# Binder changes at a helical site on a Lacimicrobium BLUF protein

A phenylalanine stands out on the target, a BLUF domain-containing protein from Lacimicrobium, offering its aromatic ring within a mostly helical site of hydrophobic and charged residues. The starting binder is a 66-residue minibinder. All structures here are computed, and each outcome is a predicted shift in binding rather than a measurement.

Target sequence: MTQQRLYQLIYISDATGPVTQTILDDIAIQAKIYNAGVQITGRLLATDKHFIQVLEGGKGEVEALMGKISEDKRHHNLRILSRGPVVGREFSQWSMGVKGYLDEQEQQDMIQILNMYGANHSYSEEQVEALYFLIQKA

Starting binder sequence: MKKPLTTEQKARGIILYAAYDKAAKDEEKKEAFLEYLREMSDEDYDSFLWGARILRKFERGRRRRQ

Predicted complex (target, then binder):
Amino acid sequence: MTQQRLYQLIYISDATGPVTQTILDDIAIQAKIYNAGVQITGRLLATDKHFIQVLEGGKGEVEALMGKISEDKRHHNLRILSRGPVVGREFSQWSMGVKGYLDEQEQQDMIQILNMYGANHSYSEEQVEALYFLIQKA
Amino acid sequence: MKKPLTTEQKARGIILYAAYDKAAKDEEKKEAFLEYLREMSDEDYDSFLWGARILRKFERGRRRRQ
């Protein structure tokens, strides 16, 4: 592996309107095209009310993408949960892995947990670790 | 026991299981966490068990695609 300093950023945000599968598909297409071009990998979880995303890549590239993300009108009230250097990629198989928890019966526990976290304005270290753990495993 | 967990209790279970998973990478830290679990309330312990079960379901689903 080339000795490159990787940067990771995690944020949560509020959806501007109800999130639909069509919205998630559009995000996935746009993210795959952009992220591959700048060697960013990551994962996005969404409910009907919130987006939760992790980004991995070079620091300059991640910060530039965050500028674009913060201007996206599909969400608002963006809160950075964590950012900093990491030693390796956790999501190397995806330019952006997108997973929606939109209203299926077997997803109700996860929808409720993610929406409860999304209603918070601030987050403890334990909550950030739990959200990151869910992003890795869900 | 038969009463379903609340959303808050389930979210607590995710926190507890994530902490366990992080600690489990180091045998000494794992033992310290298990000792902490023995001293926590019955409610927290039930939450932890729920978190463990739900996350193992995710692991099984992923393995089938290998």

That ring, target Phe133, meets binder Tyr17, Ala18 and Asp21 from helix 1 and Leu55 from helix 3. Each mutant is compared with the parent sequence, meaning the best design up to that point.

## The middle of helix 1

The predicted effect of p.Ile15Leu/p.Ala18Leu is negative. Binder Ile15 originally rests against target Glu126, and Ala18 against target Phe133, but the mutant cannot be placed on the target with confidence. Leucine may crowd the ring where alanine fits, although neither change is tested alone.

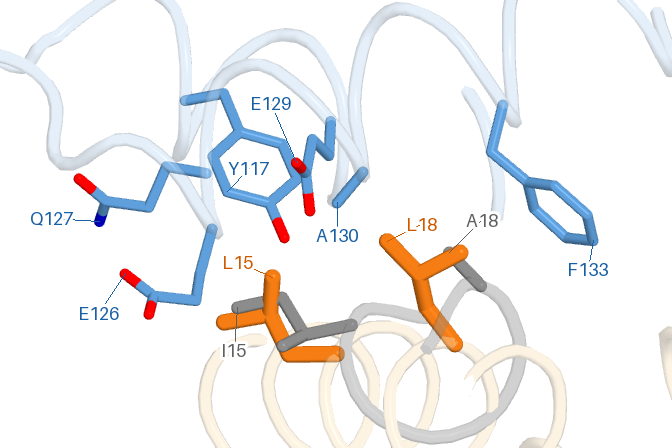
The p.Ile15Leu/p.Ala18Leu changes near target Glu126 and Phe133, with old side chains in gray, new ones in orange and target residues in blue. Only one of the repeated predictions is pictured each time, with dashes for its possible hydrogen bonds; a bond that most other predictions lack is treated as absent in the text.

For p.Ile14Ser, the predicted effect is also negative. Binder Ile14 packs against target Ala130 and Leu134, whereas the serine mutant has no reliable modelled pose. A small polar side chain probably leaves this hydrophobic patch poorly covered.

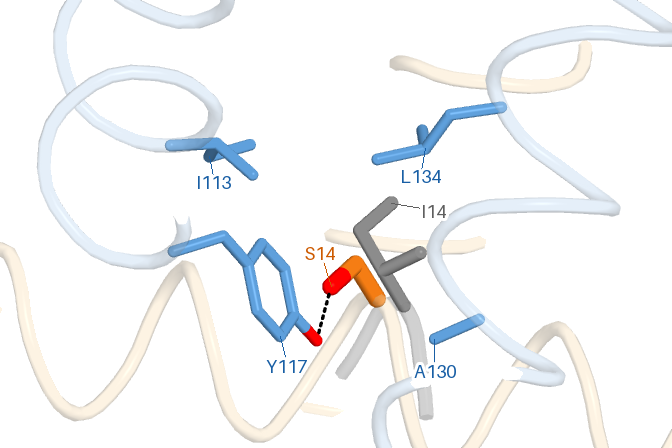
The p.Ile14Ser change beside target Ala130 and Leu134.

## The surface around target Met110 and Met116

The pair p.Thr7Val/p.Phe58Tyr has a roughly neutral predicted effect. In helix 1, valine still touches target Gln112 and Met116 but loses threonine's hydrogen bond to Gln112 and its contact with Ile113, while binder Ala11 gains target Met116. In helix 3, tyrosine keeps target Met110, exchanges Ala138 for Tyr101 and hydrogen-bonds to the Glu106 backbone. Gains and losses may cancel, and the parent sequence stays.

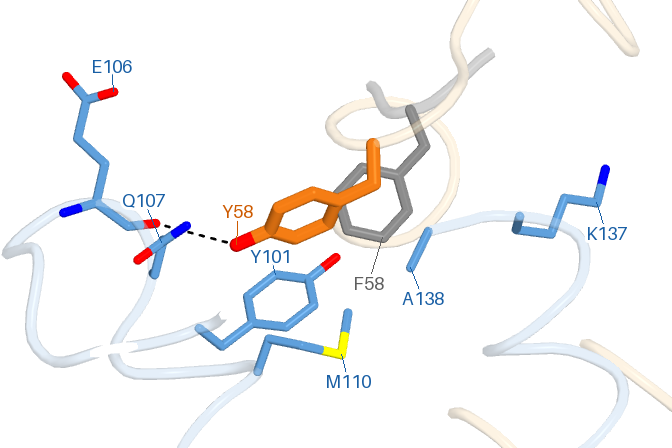
The p.Phe58Tyr change among target Tyr101, Glu106 and Met110.

With p.Ile54Phe, the predicted effect is positive. Binder Ile54, in helix 3, has no stable contact with the target, but phenylalanine reaches target Met110. Aromatic rings pack well against methionine, so the added reach plausibly explains the gain. Phe54 joins the parent sequence.

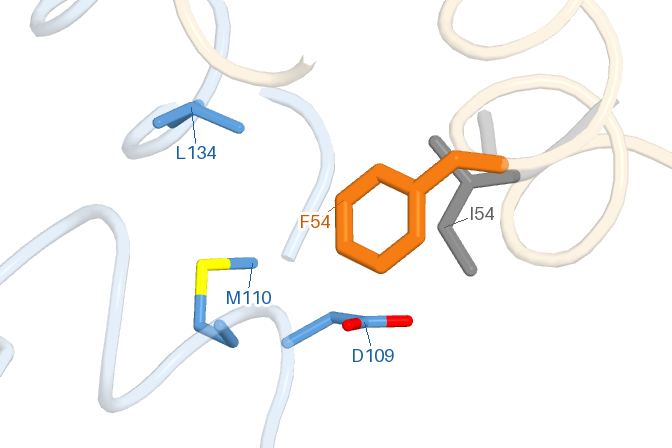
The p.Ile54Phe change near target Asp109, Met110 and Leu134.

The change p.Ala11Val is about neutral in predicted effect. In this parent sequence, binder Ala11 touches target Met116, and valine meets Ile113 and Tyr117 instead. Binder Leu55 gains contact with target Lys137, but binder Lys22 loses its salt bridge to target Glu129. The contacts seem redistributed without net benefit, and alanine is retained.

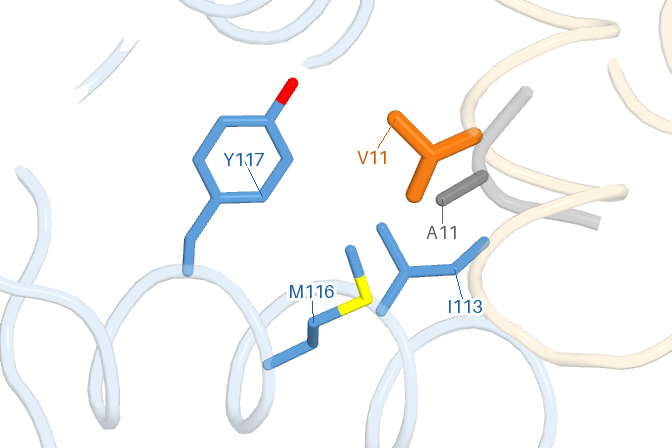
The p.Ala11Val change facing target Ile113, Met116 and Tyr117.

## Charged positions on helices 1 and 3

Predicted binding hardly moves with p.Asp21Glu. Either acid at this helix 1 position lies against target Phe133, and binder Glu59 loses its packing against target Lys137. A longer acidic side chain apparently offers the ring nothing more.

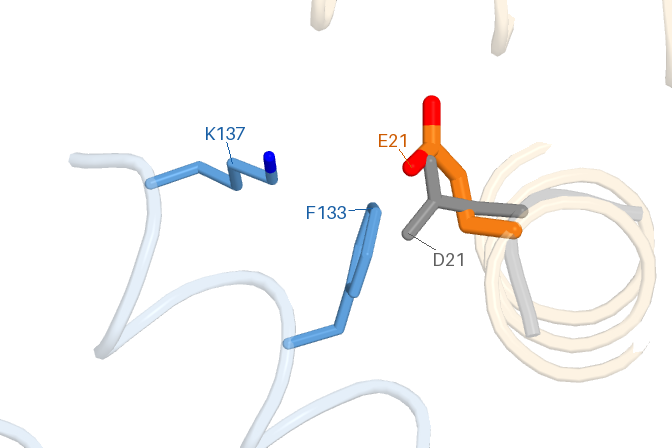
The p.Asp21Glu change near target Phe133 and Lys137.

A near-neutral predicted effect also follows p.Arg12Val. Binder Arg12, in helix 1, forms a salt bridge with target Glu126, while valine finds no lasting partner. Packing between binder Glu59 and target Lys137 is again lost. The bridge seems dispensable, as is common for ion pairs that compete with water.

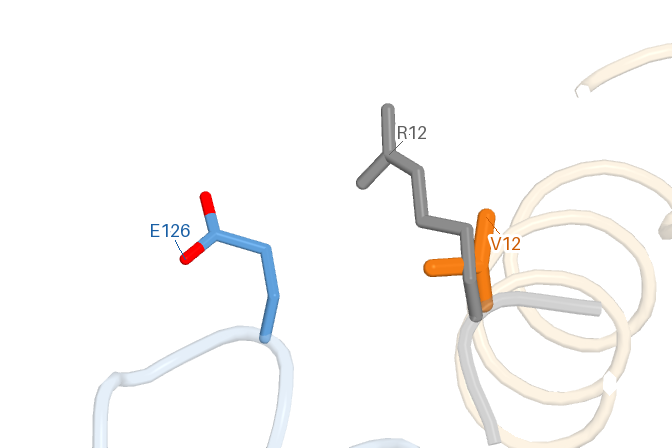
The p.Arg12Val change opposite target Glu126.

The mutant p.Phe54Leu/p.Glu59Asp has a negative predicted effect. Leucine only grazes target Met110, where the ring had packed. Aspartate preserves the salt bridge to target Lys137 but lacks glutamate's packing against it. Both side chains are shorter, and either loss of contact could be responsible.

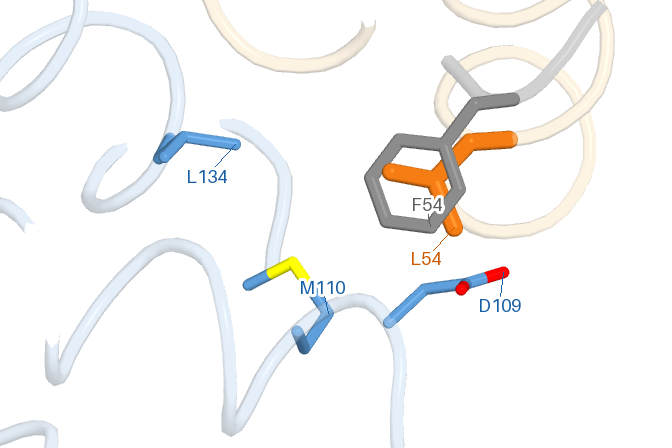
The p.Phe54Leu change beside target Asp109 and Met110.

At the same positions, p.Phe54Met/p.Glu59Gln is predicted to be about neutral. Methionine lies against target Asp109 instead of Met110, and glutamine gives up both the packing and the salt bridge with target Lys137. Together, these paired mutants suggest that reach at binder position 54 matters more than charge at 59, though neither isolates it. The parent sequence keeps Phe54 and Glu59.

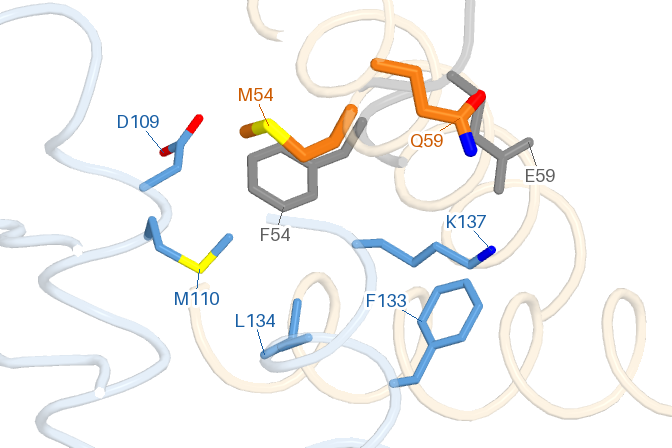
The p.Phe54Met/p.Glu59Gln changes with target Asp109, Met110 and Lys137.

## The ends of helix 1

The predicted effect of p.Thr7Asn is negative. Binder Thr7 packs against target Gln112, Ile113 and Met116, of which asparagine keeps only Gln112. The salt bridge from binder Arg12 to target Glu126 also disappears. A polar amide probably suits the hydrophobic neighbours less well than threonine, with its methyl group.

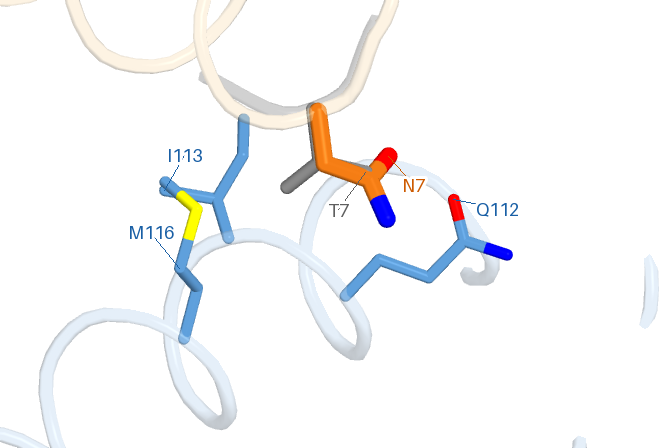
The p.Thr7Asn change near target Gln112, Ile113 and Met116.

For p.Thr7Ile, the predicted effect is essentially neutral. Isoleucine covers the same target residues as threonine, while binder Glu59 stops packing against target Lys137. The position appears to accept a beta-branched side chain with or without a hydroxyl.

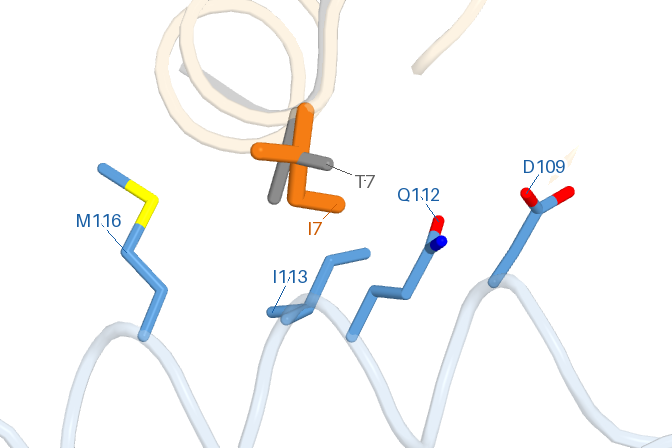
The p.Thr7Ile change against target Gln112, Ile113 and Met116.

Little predicted effect comes from p.Asp21Met. Methionine touches target Phe133 just as aspartate does. A nonpolar side chain might be expected to suit the ring better, and the contacts do not explain why it brings no gain. Thr7 and Asp21 remain in the parent sequence.

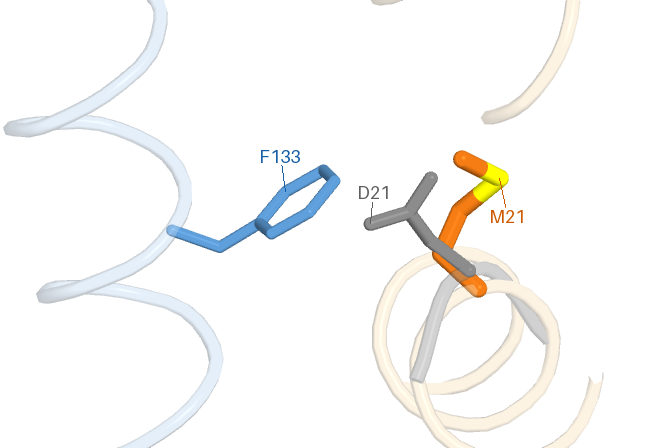
The p.Asp21Met change beside target Phe133.

## The target-facing sides of helices 1 and 3

The pair p.Ile15Tyr/p.Phe58Leu has a strongly positive predicted effect. At binder position 15, tyrosine keeps target Glu126 and trades Ala130 for Glu129. At 58, leucine keeps target Met110 and Ala138 and adds Lys137, which binder Leu55 now also touches. Binder Arg65 comes near target Arg43 and Lys99, a potentially repulsive arrangement.

Tyrosine may suit the glutamates by laying its ring along their carbon stems, and leucine may fit more closely against the target's C-terminus. The credit cannot be divided, and both changes enter the parent sequence.

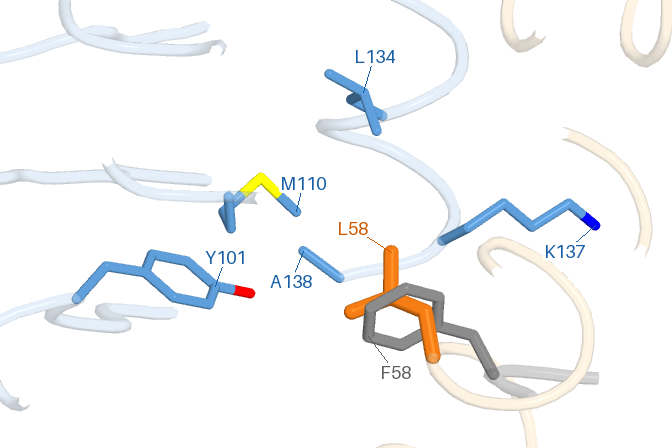
The p.Phe58Leu change among target Met110, Lys137 and Ala138.

With p.Ala11Gln/p.Tyr15His, the predicted effect is negative. Binder Ala11 only brushes target Met116, Tyr117 and Ala130, whereas glutamine packs against Met116 and Tyr117 and hydrogen-bonds to the latter. Histidine keeps target Glu126 but loses Glu129. That loss, or the cost of burying an amide, may outweigh the new bond.

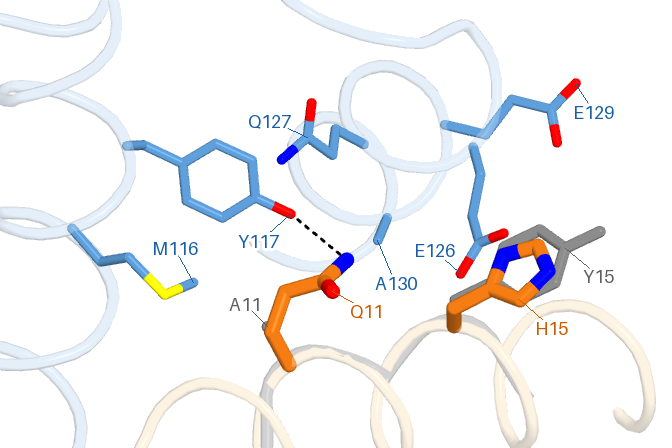
The p.Ala11Gln/p.Tyr15His changes near target Met116, Tyr117, Glu126 and Glu129.

The change p.Ile14Leu gives a negative predicted effect. Binder Ile14 here contacts target Ile113, Ala130 and Leu134, and leucine loses Ala130. Because these side chains are isomers, the result suggests that shape matters as well as hydrophobicity.

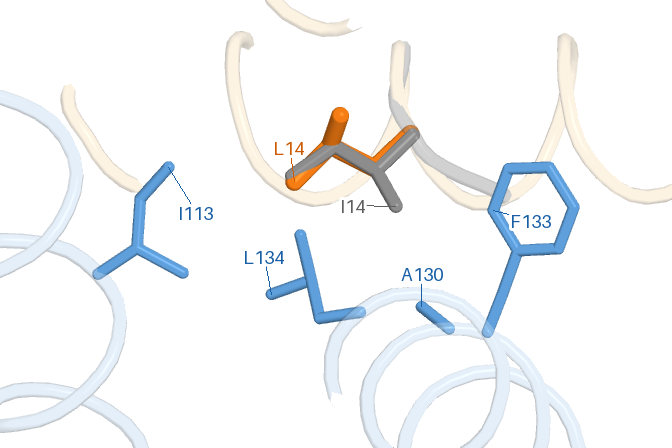
The p.Ile14Leu change with target Ile113, Ala130 and Leu134.

Made in the current parent sequence, p.Ala11Val has a positive predicted effect. Alanine's glancing contacts give way to packing against target Ile113, Met116 and Tyr117. Target Ile113 also gains binder Phe54 and loses binder Ile14, while binder Thr7 leaves target Gln112.

Valine probably fills a small hydrophobic space. The same change is neutral before Tyr15 and Leu58 are present, which suggests that one or both alter how the binder sits. Val11 is carried forward.

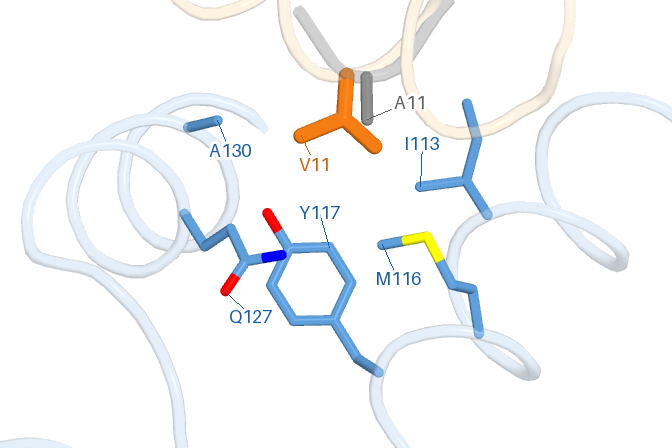
The p.Ala11Val change among target Ile113, Met116, Tyr117 and Ala130.

The predicted effect of p.Ala18His/p.Arg62Gln is negative. Histidine, like alanine, contacts target Phe133. Binder Arg62, in helix 3, hydrogen-bonds to the backbone of target Lys137 and packs against Ala138, while glutamine only bonds to the Ala138 backbone. Binder Arg65 moves away from the like charge of target Arg43, but loses its packing with Lys99 and its backbone bond to Ala138. Crowding at the ring or a looser hold on the target's C-terminus could each contribute.

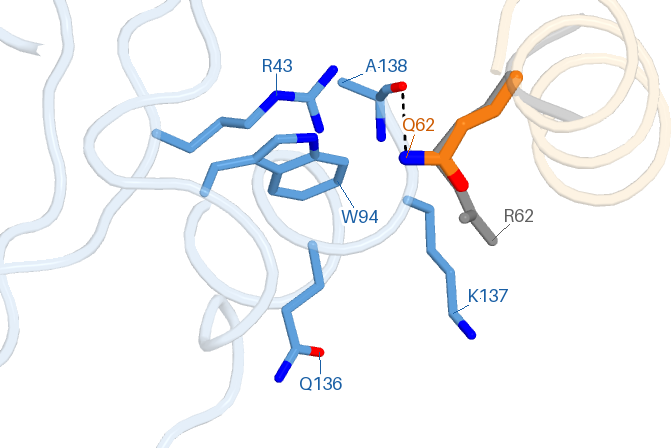
The p.Arg62Gln change near target Arg43, Lys137 and Ala138.

A negative predicted effect also follows p.Tyr15Asn. Instead of lying along target Glu126 and Glu129, asparagine hydrogen-bonds to Tyr117 and touches Ala130. Other helix 1 contacts shift: binder Thr7 gains packing and a hydrogen bond with target Gln112, and binder Lys10 replaces it against target Ile113. Binder Arg12 loses its bridge to target Glu126, and binder Ile14 loses target Ala130. The new hydrogen bonds apparently do not make up for the ring's broad contact.

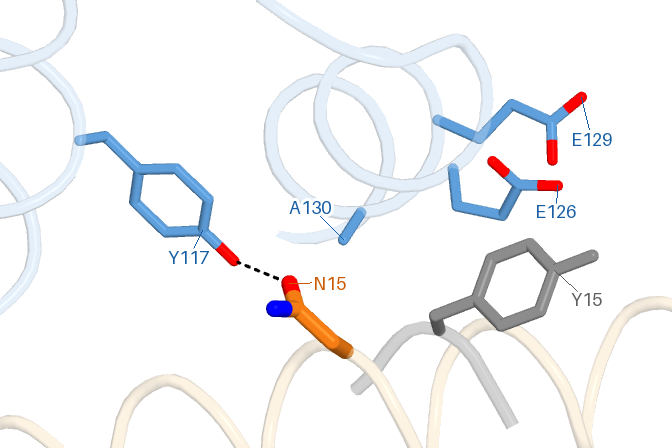
The p.Tyr15Asn change with target Tyr117, Glu126, Glu129 and Ala130.

The mutant p.Ala19Leu is close to neutral in predicted effect. Neither side chain at this helix 1 position engages the target consistently. Binder Lys22 gains a salt bridge to target Glu129 without evident benefit, and the parent sequence is unchanged.

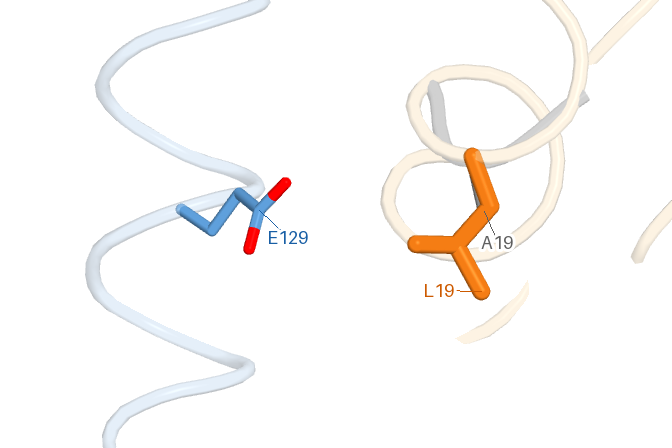
The p.Ala19Leu change near target Glu129.

## The whole interface

The best design overall carries p.Ala11Val/p.Ile15Tyr/p.Ile54Phe/p.Phe58Leu. Relative to the start, its predicted effect is strongly positive, and its interface is modelled with confidence.

Final binder sequence: MKKPLTTEQKVRGIYLYAAYDKAAKDEEKKEAFLEYLREMSDEDYDSFLWGARFLRKLERGRRRRQ

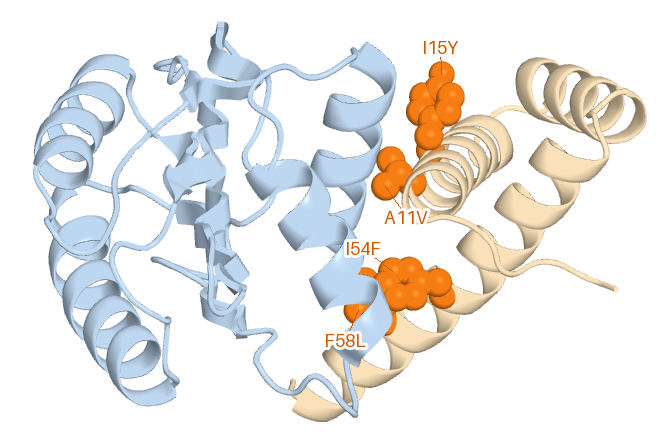
The final complex, with the target in pale blue, the binder in pale orange and side chains that differ from the start as orange spheres.

The predictions favor closely fitted packing from both helices. On binder helix 1, this means a beta-branched residue at position 7, valine at 11 against target Ile113, Met116 and Tyr117, and isoleucine at 14 against target Ala130 and Leu134. Tyrosine is preferred at 15, along target Glu126 and Glu129. On binder helix 3, they favor phenylalanine at 54, reaching target Met110, and leucine at 58, against target Met110, Lys137 and Ala138. Binder Leu58 is supported only in combination with Tyr15, and Val11 helps only once that pair is present.

Around target Phe133, the best design keeps binder Tyr17, Ala18, Asp21 and Leu55, and binder Arg62 holds the target's C-terminal backbone. Paired changes suggest caution about enlarging binder Ala18, shortening Phe54 or replacing Arg62. Binder positions 12, 19 and 21 tolerate the changes tried, and individual salt bridges seem to matter little. The predictions most clearly disfavor asparagine at 7 or 15, serine or leucine at 14, and giving up fitted packing in exchange for a hydrogen bond.